# Shaping a nanobody against a Lacinutrix HMA domain

The target, an HMA domain-containing protein from Lacinutrix (possibly one domain of it): MKAIVISKNAKEYTFIKDCIANTKGVSNLEVDIINNKFIFDFSTHNIIEGLREKLIAFGFVVEFIY

The starting nanobody, 118 residues: QVKLEESGGGLVQAGGSLRLSCAASGRIFSIFMIGWFRQTPGKERELVAAILFNSDPTHYADSVKGRFTISRDNAKSTVYLQMNSLKPEDTAVYYCAALGINGDGAYWGPGTQVTVSS

Numbering runs sequentially along each chain, without an antibody scheme. The site is mostly helical, with target F15, C19, F58 and loop residue F60 offering nonpolar surface beside K11, D18, N22 and K54. All three binder CDR loops and part of the framework meet it.

Every structure here, and every gain, loss or tie, is calculated rather than measured. Each mutant is built on and compared with the template, the best design so far.

## CDR1 and CDR3 around target K54

What do M33->D, I34->L and G35->S do in CDR1? M33 rests on target F15, C19, F58 and F60, while the other two graze F58.

Result: The predicted effect is neutral, and the template stays. The pose shifts, D33 forms a salt bridge with target K54, and binder F32 leaves C19 and N22. The charge pair may offset lost nonpolar packing.

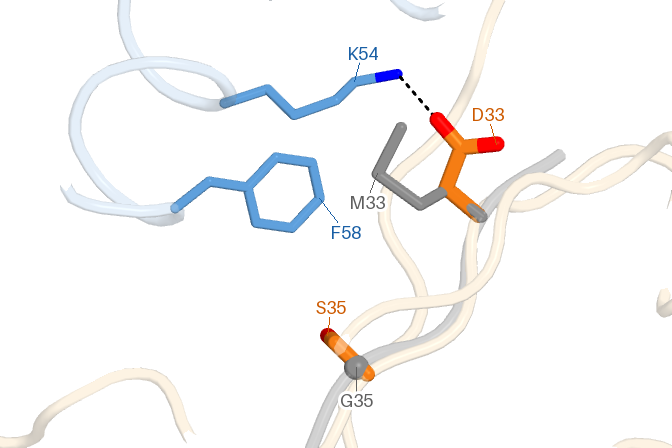
M33->D and G35->S near target K54 and F58, with the old binder laid onto the new pose (old side chains gray, new orange, target blue). Only one of the repeated predictions is pictured each time, with dashes for its possible hydrogen bonds; a bond that most other predictions lack is treated as absent in the text.

How do G100->L and G103->V fare in CDR3? The G100 backbone hydrogen-bonds to target K54, which G103 only brushes.

Result: The mutant is superior by the score and becomes the template. L100 loses that bond and grazes target N22, V103 still brushes K54, and binder I101 now packs against N22. Replacing two flexible glycines may steady the loop.

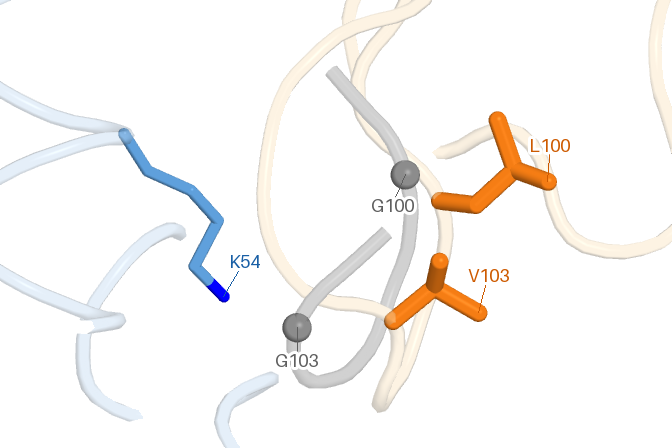
G103->V and G100->L with target K54.

What follows from I34->R, L99->N and V103->I? L99 lies against target K54 and F58, I34 skims F58, and V103 skims K54.

Result: The predicted effect is strongly negative, and no reliable pose emerges. Position 34 usually faces a nanobody's core, where arginine would fit poorly, and asparagine may be too polar beside target F58.

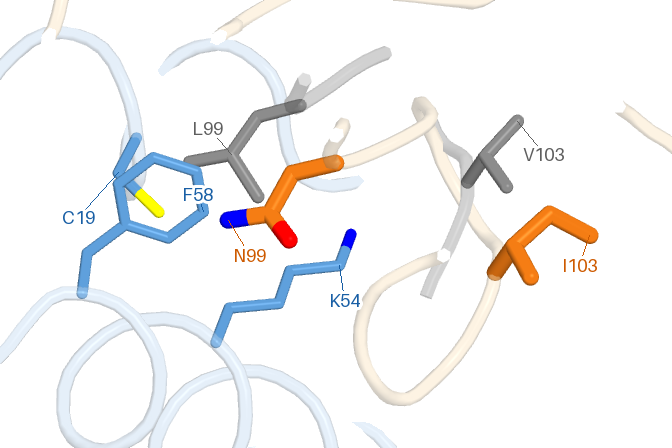
L99->N and V103->I with target C19, K54 and F58.

## CDR2 and CDR3 along the helices

What about L52->Y with G105->Q? In CDR2, L52 sits on target T14 and F15; in CDR3, G105 lightly touches K54.

Result: This mutant is far inferior by the score, and its placement is uncertain. Tyrosine may be too large for the space against the helix.

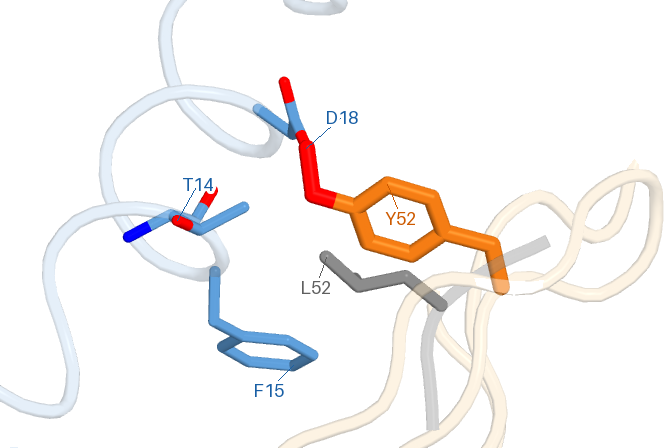
L52->Y with target T14, F15 and D18.

How does CDR3 take N102->P and G105->P? N102 packs against target K24 and hydrogen-bonds to the backbones of N22 and K24. G105 grazes K54.

Result: A large negative effect is predicted, with no trustworthy pose. Proline restricts the backbone and cannot donate a hydrogen bond, so the loop may lose its fit.

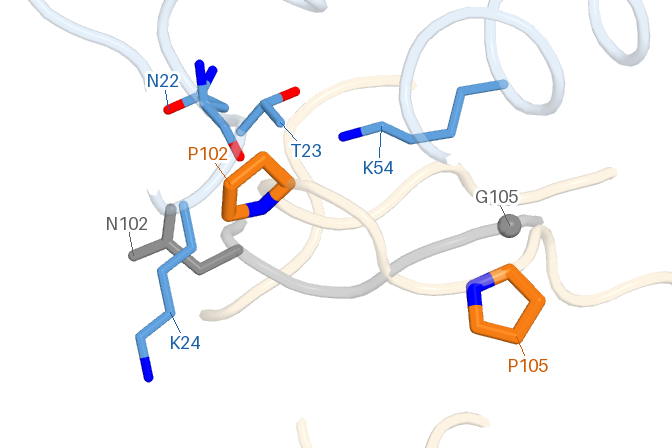
N102->P and G105->P with target N22, T23, K24 and K54, the mutant laid onto the template's pose.

What happens with N54->I, A98->G and L99->H? Binder N54 has no lasting contact, A98 brushes target F58, and L99 presses on K54 and F58.

Result: The mutant is much inferior by the score and cannot be placed with confidence. A polar ring at 99 may suit target F58 poorly, though the other changes could contribute.

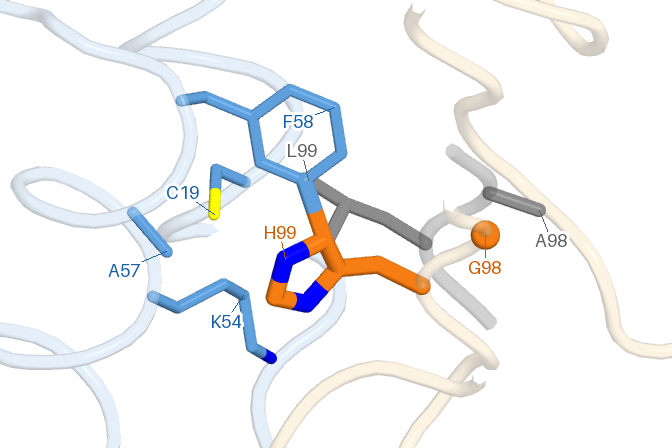
L99->H and A98->G with target C19, K54, A57 and F58.

What comes of N54->L and D104->F? Binder N54 lacks a steady partner, and D104 just reaches target G50.

Result: The predicted effect is negative, and the pose is unresolved. The old contacts are too sparse to explain why.

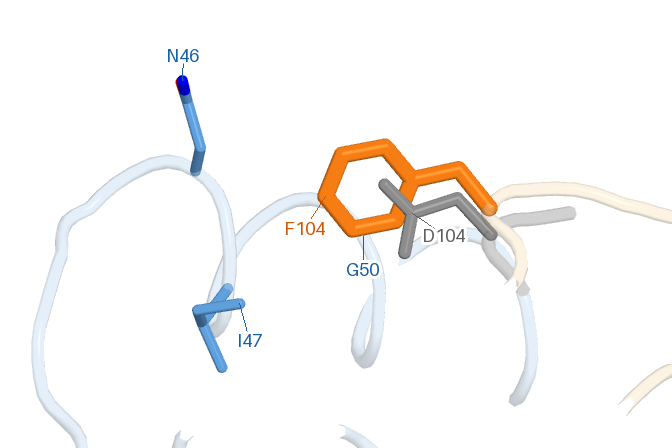
D104->F with target N46, I47 and G50.

Where do L99->G and G105->H lead? L99 contacts target K54 and F58, and G105 skims K54.

Result: By the score the pair is inferior, with no dependable pose. Glycine removes the whole side chain at 99 and may loosen CDR3.

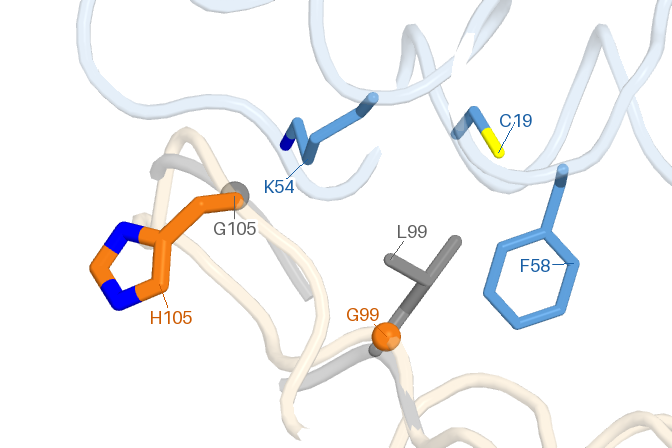
L99->G and G105->H with target C19, K54 and F58, the mutant laid onto the template's pose.

How do I51->R and D104->L compare with the template? I51 grazes target F15, and D104 grazes G50.

Result: The predicted effect is negative. R51 still grazes target F15, L104 brushes N46, and binder A50 moves its packing from F15 to F58. These modest shifts give no clear cause.

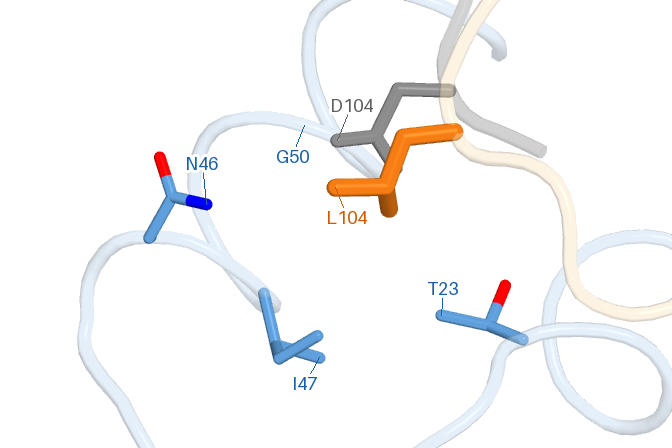
D104->L with target T23, N46, I47 and G50.

## The loops around target N22 and F15

What do G35->Y and I101->F bring? G35 hardly touches target F58, while I101 leans on N22.

Result: The mutant ranks far inferior by the score, without a convincing pose. Two added rings may crowd the interface.

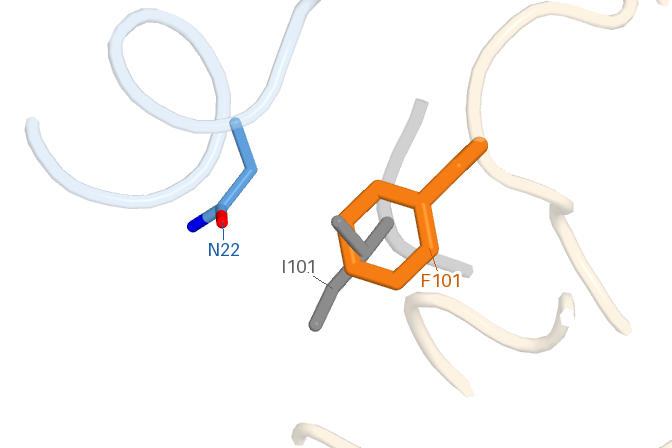
I101->F with target N22.

What if I101->F comes with F32->Y? F32 covers target D18, C19 and N22, and I101 also meets N22.

Result: A negative effect is predicted, and the placement remains in doubt. Both F101 mutants lose, suggesting that a ring fits poorly there, but neither isolates it.

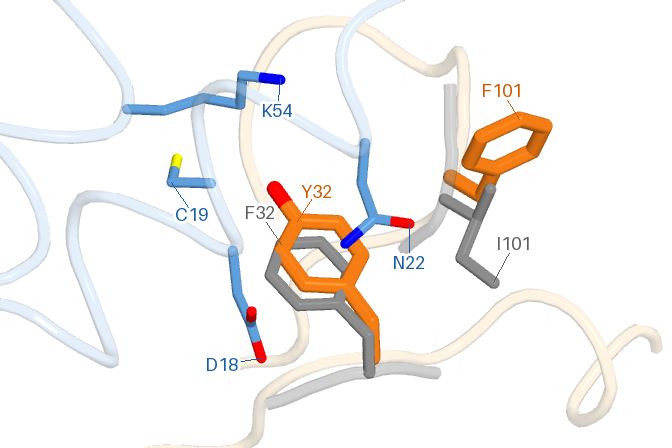
F32->Y and I101->F with target D18, C19, N22 and K54.

What is the effect of L52->W and V103->Y? L52 rests on target T14 and F15, and V103 brushes K54.

Result: The predicted effect is strongly negative, and no pose is credible. Like tyrosine, tryptophan may overfill position 52.

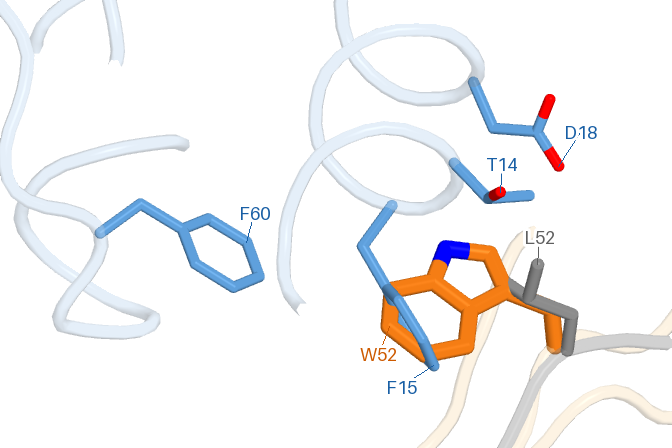
L52->W with target T14, F15, D18 and F60, the mutant laid onto the template's pose.

## Around target F58 and D18

How do I28->T and L99->A perform? I28 in CDR1 makes no stable contact, and L99 lies on target K54 and F58.

Result: Superior by the score, this mutant is the new template. T28 stays free, and A99 keeps both contacts. Binder F32 and M33 gain target K54 while losing D18 and C19 respectively, and framework L47 reaches F60. Alanine may permit closer seating while keeping a nonpolar side chain, unlike asparagine, histidine or glycine.

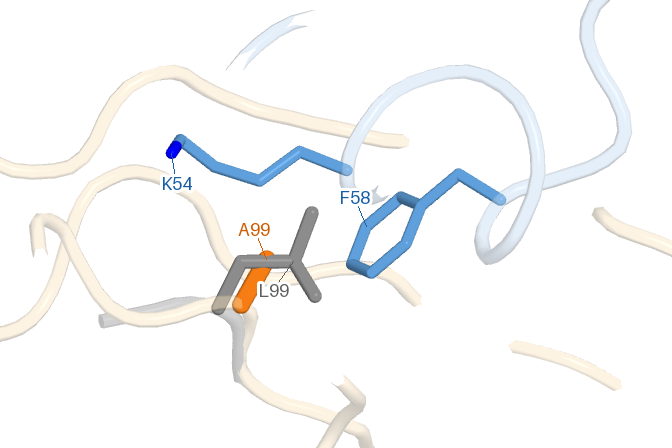
L99->A with target K54 and F58, the old binder laid onto the new pose.

What do I34->M and P57->T do? I34 skims target F58, and P57 in CDR2 sits on F15 and D18.

Result: The predicted effect is positive, and both changes carry forward. M34 still skims F58. T57 keeps proline's contacts, adds target T14 and hydrogen-bonds to D18. Threonine offers both a methyl and a hydroxyl, plausibly suiting this mixed surface.

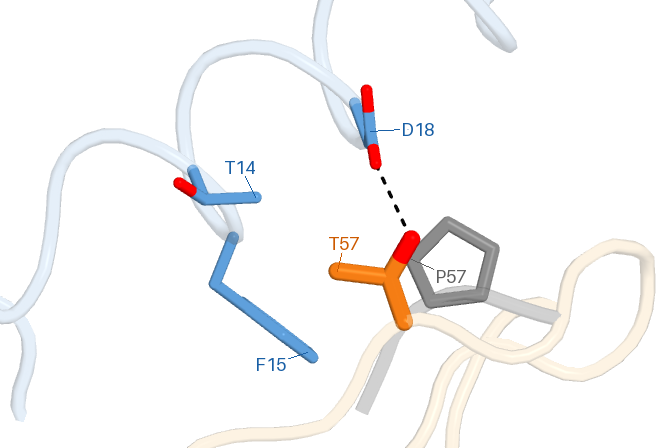
P57->T with target T14, F15 and D18.

What follows from L52->Y, N54->G and A98->V? L52 now contacts target F15, D18 and C19, binder N54 packs against and hydrogen-bonds to N22, and A98 grazes F58.

Result: The mutant is far inferior by the score. Y52 extends to target N22, but G54 and binder F32 both lose it, and binder D104 nears the like-charged E53. Crowding, the lost bond and repulsion could each contribute.

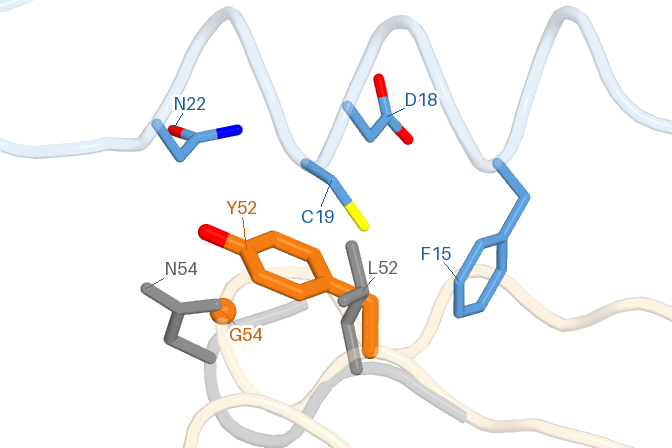
L52->Y and N54->G with target F15, D18, C19 and N22.

## CDR3 beside target E53 and K54

How do S55->A, I101->S and V103->G fare? S55 and V103 have no steady partners, and the I101 backbone now hydrogen-bonds to target K54.

Result: A positive effect is predicted, making this the template. S101 keeps the backbone bond, A55 brushes target N22, G103 brushes G50 and K54, and binder A106 packs against F58. Smaller side chains may let CDR3 settle closer.

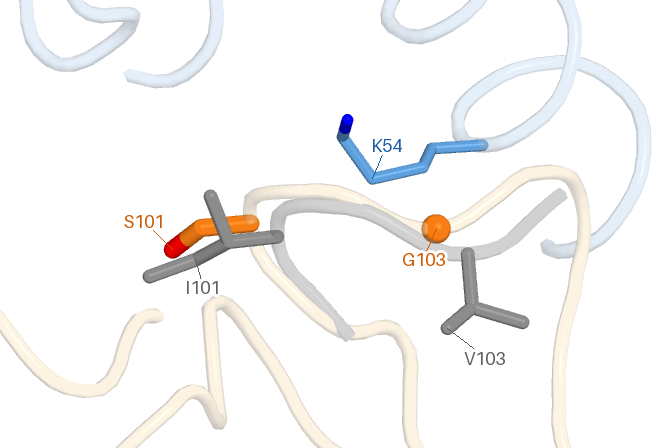
I101->S and V103->G with target K54.

What about D104->S, G105->D and A106->T? D104 rests on target E53, G105 grazes E53, K54 and A57, and A106 lies on F58.

Result: The score finds little difference, so the template stands. S104 keeps target E53, D105 has no lasting contact, and T106 only skims A57 and F58. Removing an acid beside E53 may offset the lighter packing.

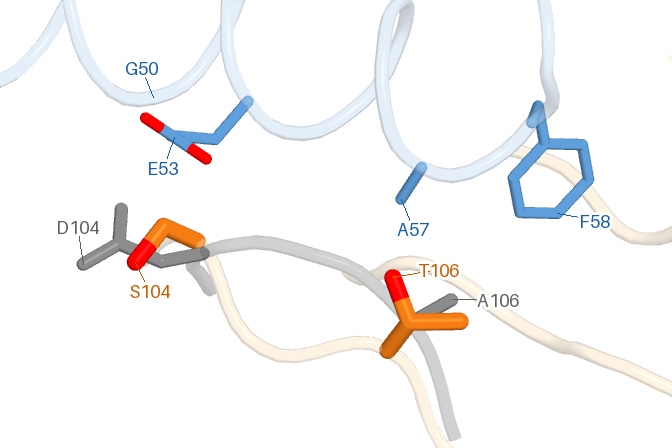
D104->S and A106->T with target G50, E53, A57 and F58.

## The whole interface

The best design carries I28->T, I34->M, S55->A, P57->T, L99->A, G100->L and I101->S, with position 103 back to glycine. It is far superior to the start by the score, and its predicted interface is confident.

Its sequence: QVKLEESGGGLVQAGGSLRLSCAASGRTFSIFMMGWFRQTPGKERELVAAILFNADTTHYADSVKGRFTISRDNAKSTVYLQMNSLKPEDTAVYYCAAALSNGDGAYWGPGTQVTVSS

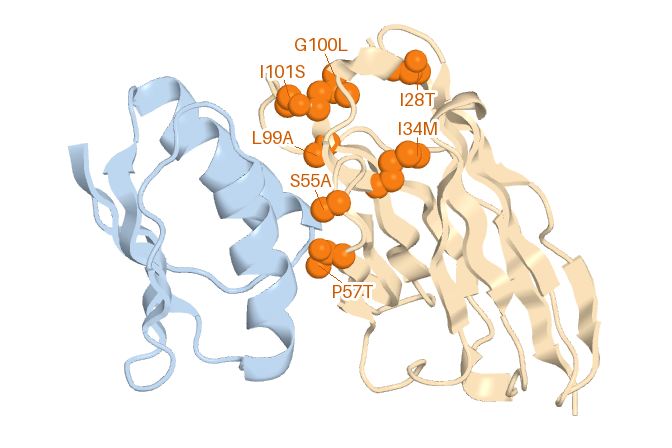
The final complex, target pale blue and binder pale orange, with side chains that differ from the start as orange spheres.

## What this target wants

The predictions favor nonpolar cover for target F15, F58 and F60, supplied by binder M33, F37, L47, A50, L52, A97 and A106, with H59 alongside. Binder F32 spans target C19, N22 and K54. Polar partners complete the fit: T57 hydrogen-bonds to target D18, D62 pairs with K11, and the backbone at 101 bonds to K54.

They also favor leucine at binder 52, alanine at 99, and small residues at 101 and 103. They weigh against large rings at 52 and 101, polar residues or glycine at 99, prolines at 102 and 105, arginine at 34 or 51, and bulky nonpolar residues at 104. Because every change came with others, these preferences are inferences from combinations.